# Nanobody design against a DUF3846 domain-containing protein

The target is a DUF3846 domain-containing protein from Anaerotruncus colihominis: MKMRILKVEPGQAPYVKDIPNTLESIQEEVGGGFFEQLYVGNGIILCCNDEGKLNGMEPNRRFDNDIIFGPFFLVGDSGFGDFISLTDKQLARGMEAFVALGQSTGN

The starting nanobody, numbered sequentially along its chain: DVQLQASGGGSVQAGGSLRLSCVASQNLPSDMIVGWYRQVPGSQRERVALIQEDKTRYAGSVEGRFTISRDNAKNSIYLQMNNLKPEDSAVYYCRAYDSRNYWGQGTQVTVSS

Folding the sequences together gives this model.
Amino acid sequence: MKMRILKVEPGQAPYVKDIPNTLESIQEEVGGGFFEQLYVGNGIILCCNDEGKLNGMEPNRRFDNDIIFGPFFLVGDSGFGDFISLTDKQLARGMEAFVALGQSTGN
Amino acid sequence: DVQLQASGGGSVQAGGSLRLSCVASQNLPSDMIVGWYRQVPGSQRERVALIQEDKTRYAGSVEGRFTISRDNAKNSIYLQMNNLKPEDSAVYYCRAYDSRNYWGQGTQVTVSS
Repeated sequence: MKMRILKVEPGQAPYVKDIPNTLESIQEEVGGGFFEQLYVGNGIILCCNDEGKLNGMEPNRRFDNDIIFGPFFLVGDSGFGDFISLTDKQLARGMEAFVALGQSTGN
Repeated sequence: DVQLQASGGGSVQAGGSLRLSCVASQNLPSDMIVGWYRQVPGSQRERVALIQEDKTRYAGSVEGRFTISRDNAKNSIYLQMNNLKPEDSAVYYCRAYDSRNYWGQGTQVTVSS
């Protein structure tokens, strides 16, 4: 079963991607290992590497008074904490939030 | 669906120990992420300890004092909590994740000074 996400890589504009909704795929998309979920609002979850900075990953974007390191993605929140596909409206909101590369320049 | 039952909470004085248990209704594959979270009233649940395969992760505030383990023969996950502090007081929840979330009911831990 695939789900539509918005992938955000360091130094790159966000892009739409379909990934399997499996633990293996989720962990792979954030660079391997444990991952963290941040609630963005509007039914959107931000999924990122739990130790991106400690693992030496590149700084990517600022979010909520912090810097996200390494690749991350946005995905829909089922309302029960499970991941579901982003809607078109959520994709547009995510694109607006992260299209600017200058927001990602941190440590 | 997987059902999780947490137990082992209670009251203890600072410096004491408790062992939390979480029993699953069925076998939990070792590649699932399983762990413990805690919550005080008015705050978000915070992650305490995770285990996947032979990898573990701890919150900084509990590292060196808490140990997560699992016993696959008993479908159980444990949290050994040593040298407890009043700030460890919270409702503790176990969680299993394989792209779907399975949460246990909370068990209260109260540490008095």

All structures here, and all changes in binding, come from computation rather than measurement.

## CDR2 and the aromatic contacts of CDR3

Trial 1 is D31S/R57K, and predicted affinity rises. In CDR1, S31 only grazes the target's L23, as D31 did. In CDR2, lysine does what arginine did, resting against the target's F34 and E51 and forming salt bridges with D50 and E51. A positive side chain suits that acidic loop, but the contacts don't explain the gain. This design becomes the reference, our best so far.

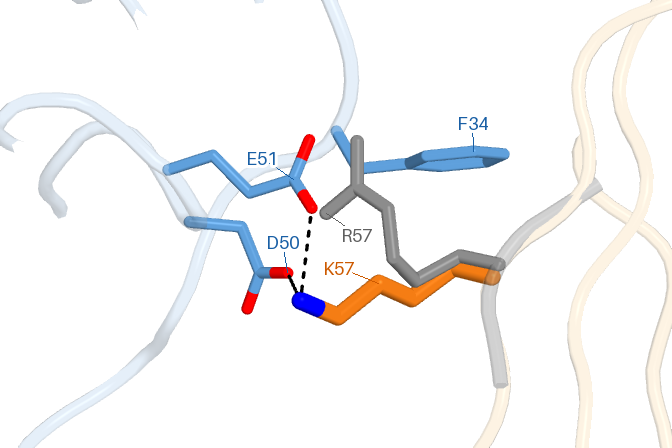
R57K beside target F34, D50 and E51, with the old side chain gray, the new one orange and target residues blue. Dashes in these pictures mark polar contacts in a single prediction; the description keeps to bonds found in a majority of the models.

Trial 2 adds V34L/Y97F/D98N, and the predicted effect is positive. Binder position 34 has no lasting target contact either way, and position 98 still just brushes the target's L23. F97 keeps tyrosine's contacts with the target's L23 and F35 and also reaches F83, while binder S99 gains a backbone hydrogen bond with F83. Dropping the hydroxyl may suit this hydrophobic patch, though the swaps share the credit. All are carried into the new reference.

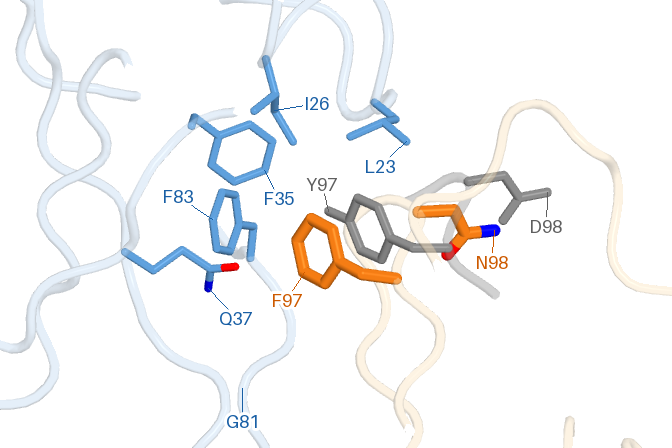
Y97F and D98N near target L23, F35 and F83.

## Around the target's F34 and glycine-rich loop

Trial 3, I33T/Q52D/N101T, is predicted to be strongly deleterious. In the reference, I33 lies against the target's L23, F34 and F35, and Q52 touches F34 and hydrogen-bonds to Q27. N101, in CDR3, holds the target's loop from F80 to D82. The variant cannot be placed reliably, so its own contacts are unknown.

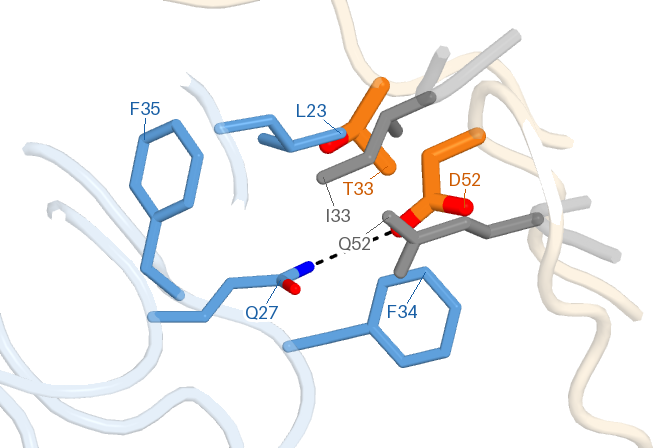
Q52D and I33T near target L23, Q27, F34 and F35.

With Q52D/D54S/N101T in trial 4, predicted affinity falls sharply. The binder shifts. D52 keeps the target's Q27 and F34 and adds L23, while position 54 stays clear of the target. T101 trades the loop for a hydrogen bond to the target's Q37, and binder F97 loses L23 and F83. That lost hydrophobic contact may outweigh the new polar ones.

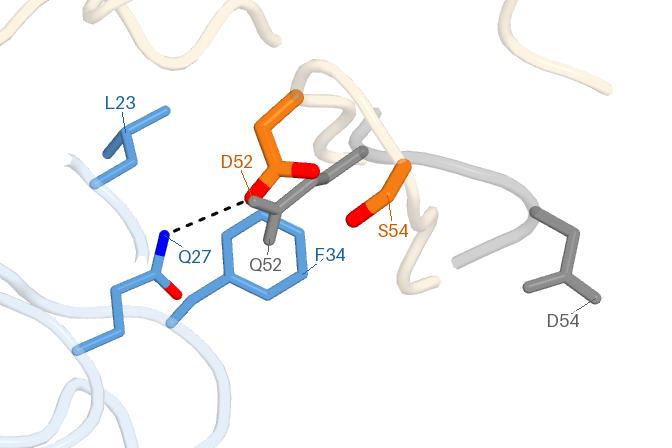
Q52D and D54S with target L23, Q27 and F34.

Trial 5 takes just I33T/N101T, and the predicted effect is strongly negative. Threonine offers less hydrophobic surface than I33 and branches closer to the backbone than N101. Without a trustworthy model of the complex, we can't tell which matters.

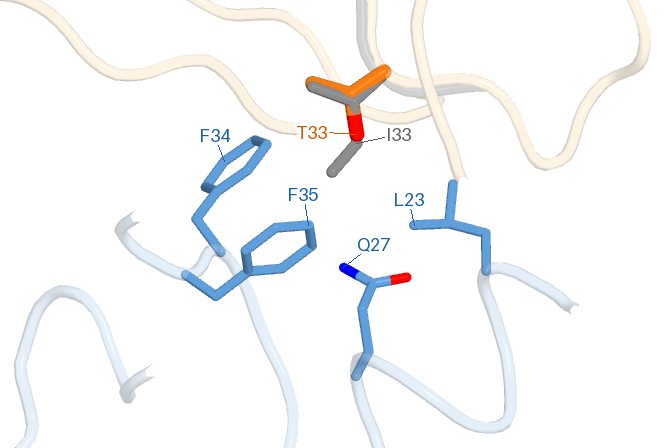
I33T, laid onto the reference pose, near target L23, F34 and F35.

Trial 6 pairs Q52D/N101T, and predicted affinity again falls steeply, with no dependable pose. N101T is common to trials 3 through 6, which casts suspicion on losing asparagine's fit to the target's loop, although that swap is never tested alone.

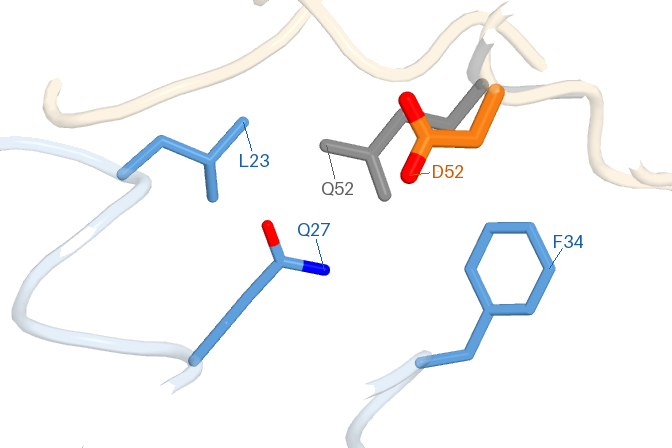
Q52D, laid onto the reference pose, near target L23, Q27 and F34.

## CDR3 between the target's N21 and F83

Our reference is still the trial 2 design. Trial 7, L50I/R95Q/N98Y/S99H, is predicted to be highly deleterious. It reshapes the leucine touching the target's F34, replaces the arginine bonded to Q37, and puts rings at positions 98 and 99, where serine bonded to the target's N21 and F83. The pose is too uncertain to single out a cause.

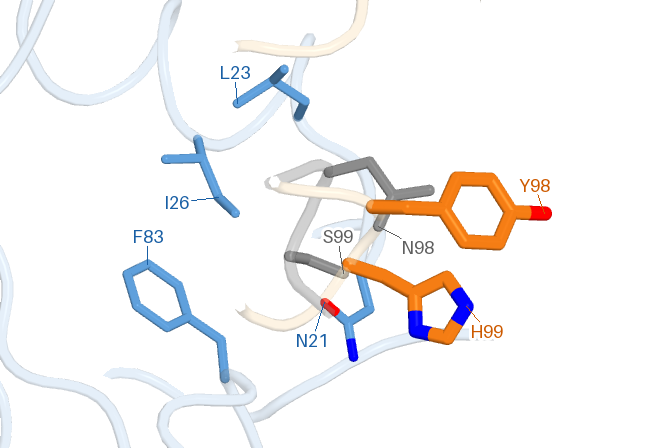
S99H and N98Y, laid onto the reference pose, near target N21, L23 and F83.

For R95Y/N98I/R100G, trial 8, the predicted effect is strongly negative, and the binder finds no clear placement. In the reference, R95 hydrogen-bonds to the target's Q37 and R100 forms a salt bridge with D82. Removing both positive charges plausibly hurts against so acidic a surface.

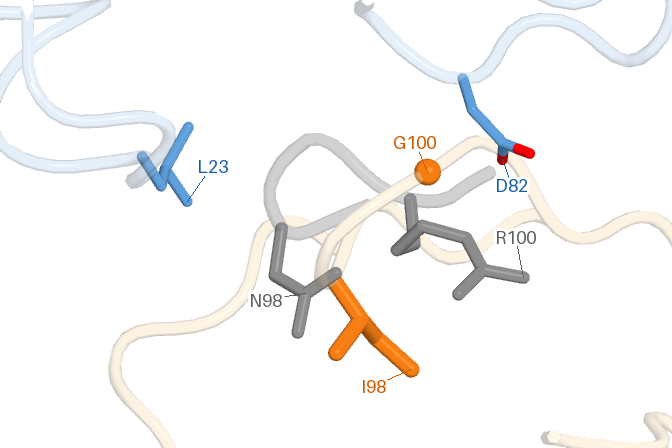
R100G and N98I, laid onto the reference pose, near target L23 and D82.

Trial 9 brings F97Y/N98D/S99Y, and predicted affinity falls a long way. Y97 keeps the target's F35 but loses L23 and F83, while D98 settles against L23. Y99 leans on the target's N21 and F83, keeping the backbone bond to F83 but not serine's bond to N21. Binder R100 also loses its salt bridge. The bulkier residue at 99 may be disturbing its neighbors.

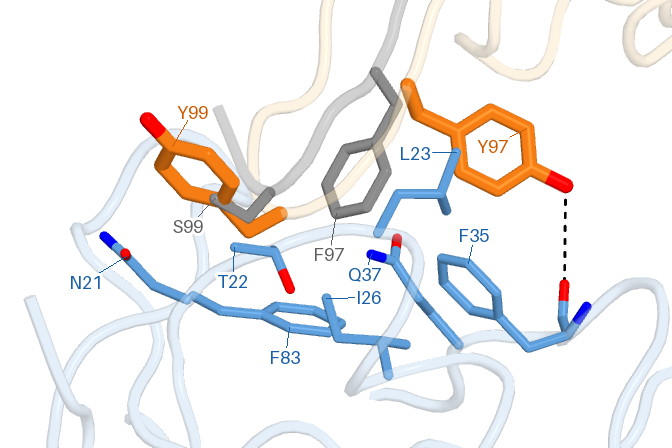
S99Y and F97Y near target N21, L23, F35 and F83.

In trial 10, I33V/K57S/F97Y/N101G is predicted to be very deleterious. These swaps trim a hydrophobic side chain, remove the charge facing the target's D50 and E51, restore the hydroxyl at 97 and strip the side chain from 101. Any could contribute, and no credible pose emerges.

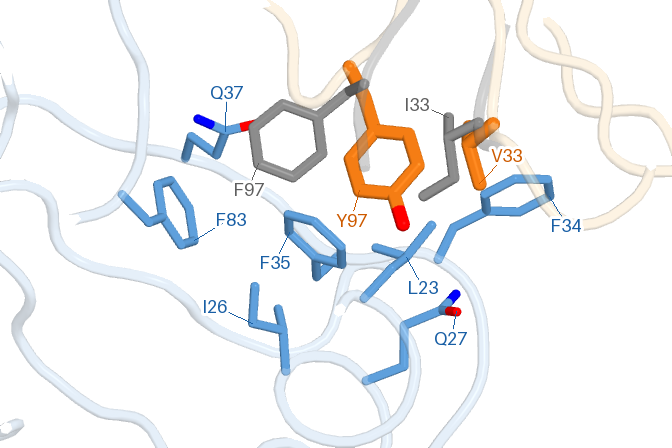
F97Y and I33V, laid onto the reference pose, near target L23, F34, F35 and F83.

Trial 11 tries F97Y/S99D/R100Y, and predicted affinity falls markedly. The new contacts are uncertain, but CDR3 gains an acid and loses the arginine paired with the target's D82, so charge repulsion is a reasonable guess.

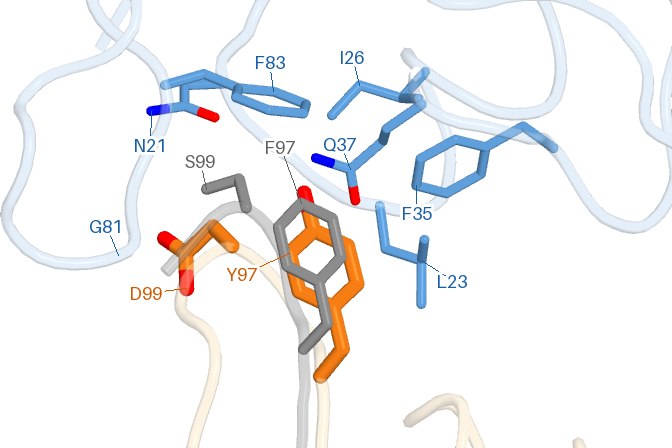
F97Y and S99D near target N21, L23, F35 and F83.

## The charged edges of the interface

The predicted effect of L50M/N101D, trial 12, is strongly negative, with the pose unresolved. Methionine is a more flexible partner than leucine for the target's F34. Aspartate has asparagine's shape, but its side chain cannot donate a hydrogen bond to the target's F80 backbone, and it brings negative charge near D82.

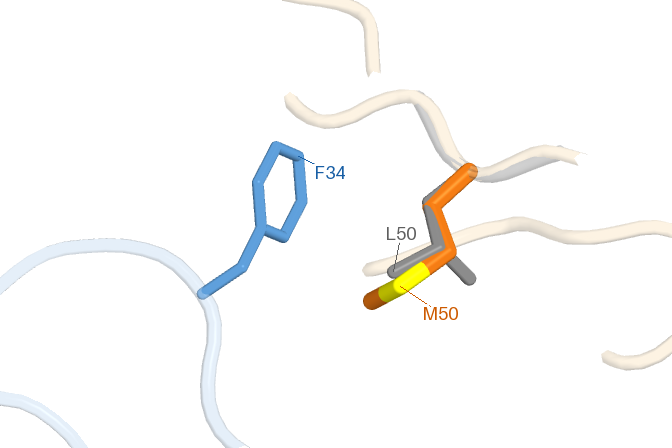
L50M, laid onto the reference pose, beside target F34.

Trial 13 combines F97W/N98D/R100G/N101D, and predicted affinity falls heavily. A larger ring replaces the phenylalanine among the target's L23, F35 and F83, and CDR3 becomes much more negative near the target's D82. Crowding or repulsion could be responsible, but the model is too unsure to say.

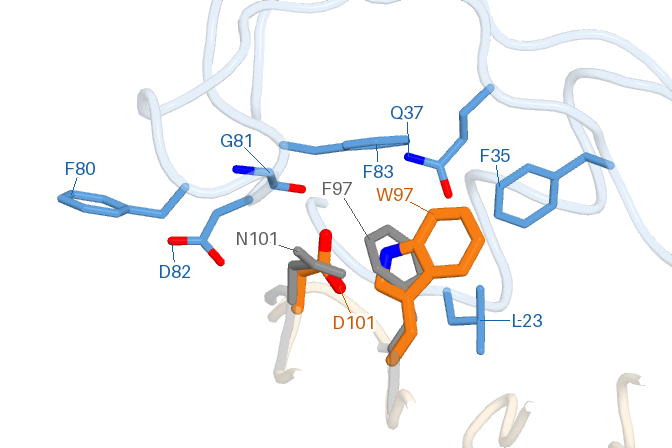
F97W and N101D, laid onto the reference pose, near target F35, F80, D82 and F83.

Trial 14, S31G/K57Y/R95T, is predicted to be severely deleterious and yields no reliable complex. S31 had little contact to lose. Likelier costs are K57's salt bridges with the target's D50 and E51, which tyrosine cannot make, and R95's long reach to Q37.

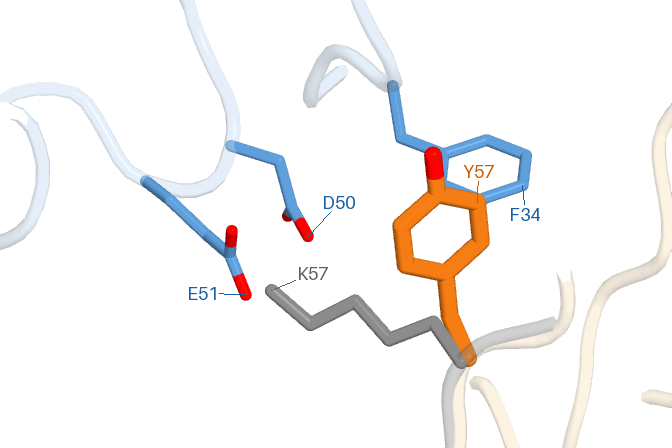
K57Y, laid onto the reference pose, near target F34, D50 and E51.

## The target's hydrophobic patch and Q37

Trial 15 is I33T/Q52D/D54S/N98F, and predicted affinity rises. The binder shifts its pose. Where N98 only skimmed the target's L23, F98 nestles among L23, I26, F35, D82 and F83, and its backbone hydrogen-bonds to Q37. T33 keeps only the target's F34, D52 adds L23 to the Q27 and F34 contacts, and S54 makes no steady contact. Framework R47 gains a salt bridge with the target's E51, and binder K55 a hydrogen bond to Q27, while R95 lets go of Q37.

The swaps at 33, 52 and 54 all appeared in losing designs, always alongside N101T, so their effect may depend on their company. F98 filling the hydrophobic patch is an appealing explanation, but no variant isolates it, and tyrosine there accompanied a loss in trial 7. The whole set goes into the new reference.

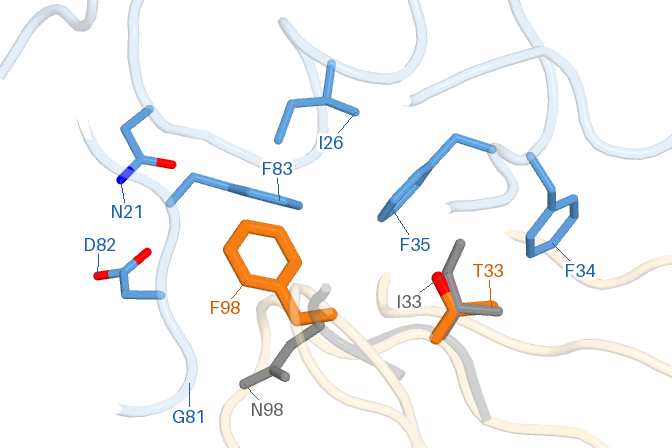
N98F and I33T, with the old binder laid onto the new pose, near target I26, F34, F35 and F83.

With D52Y/F98L in trial 16, predicted affinity falls far below this reference, and the placement becomes doubtful. Leucine may fill the hydrophobic patch less fully than phenylalanine, and tyrosine may be too large where D52 bonds to the target's Q27.

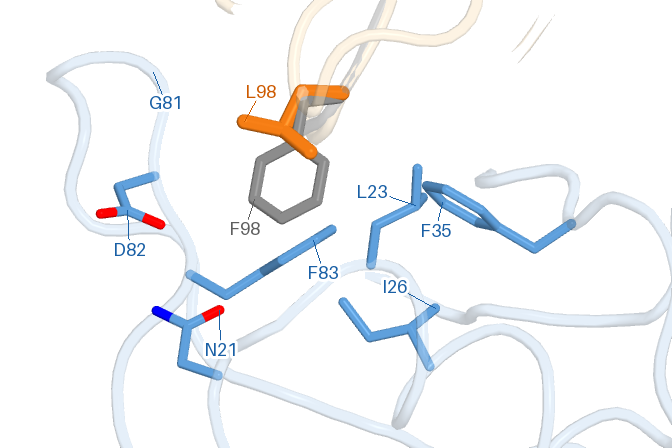
F98L, laid onto the reference pose, near target L23, I26, F35 and F83.

Trial 17, L50I/S99A/R100K/N101Y, has a strongly negative predicted effect. In the reference, L50 touches the target's F34, S99 bonds to the backbone of G81 and D82, R100 pairs with D77 and bonds to G79's backbone, and N101 bonds to Q37. Alanine lacks serine's hydroxyl, and lysine and tyrosine alter the bonding geometry. That network may be disrupted, though no firm pose confirms it.

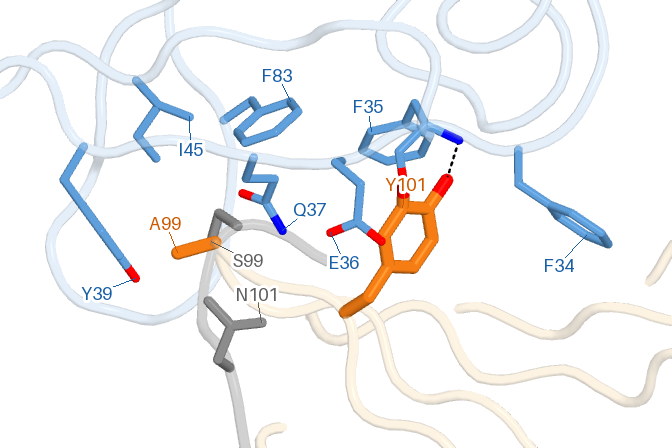
S99A and N101Y near target F35, Q37 and F83.

Trial 18, D52E/R100L/N101G, is predicted to be strongly deleterious, and its pose is uncertain. Glutamate lengthens the side chain facing the target's Q27, leucine cannot pair with D77, and glycine has no side chain to offer Q37. Those missing polar partners probably contribute.

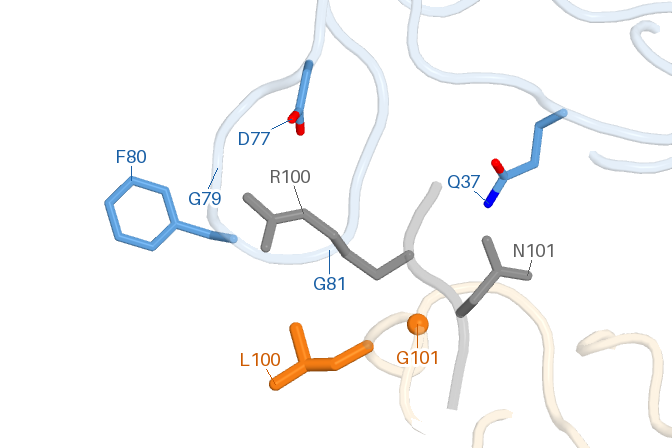
R100L and N101G, laid onto the reference pose, near target Q37, D77 and G79.

## What this target wants

The best design overall comes from trial 15 and carries D31S/I33T/V34L/Q52D/D54S/R57K/Y97F/D98F. Its predicted affinity is far above the start's, and its interface is modelled with confidence.

Its sequence is: DVQLQASGGGSVQAGGSLRLSCVASQNLPSSMTLGWYRQVPGSQRERVALIDESKTKYAGSVEGRFTISRDNAKNSIYLQMNNLKPEDSAVYYCRAFFSRNYWGQGTQVTVSS

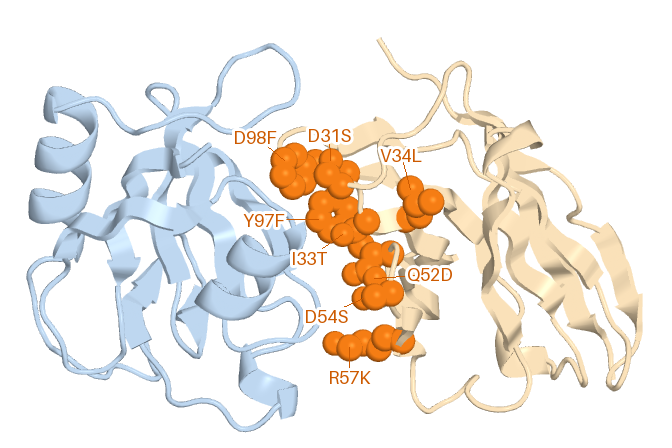
The final complex, with the target pale blue, the binder pale orange and side chains that differ from the start as orange spheres.

The predictions favor a hydrophobic center. Binder F98 sits among the target's L23, I26, F35 and F83, with F97 alongside on F35 and Q37. Binder T33, L50, D52, K55 and K57 surround the target's F34.

Around that center, they favor positive side chains facing the target's acids: R47 and K57 for D50 and E51, R95 for E36, and R100 for D77. Compact hydrogen-bonding residues complete the fit, with D52 at the target's Q27, S99 at the backbone of G81 and D82, and N101 at Q37.

They disfavor removing those positive charges, adding acids or bulk at binder position 99, and replacing L50, F97 or N101. Swaps always came in groups, so treat these as patterns rather than verdicts on single residues.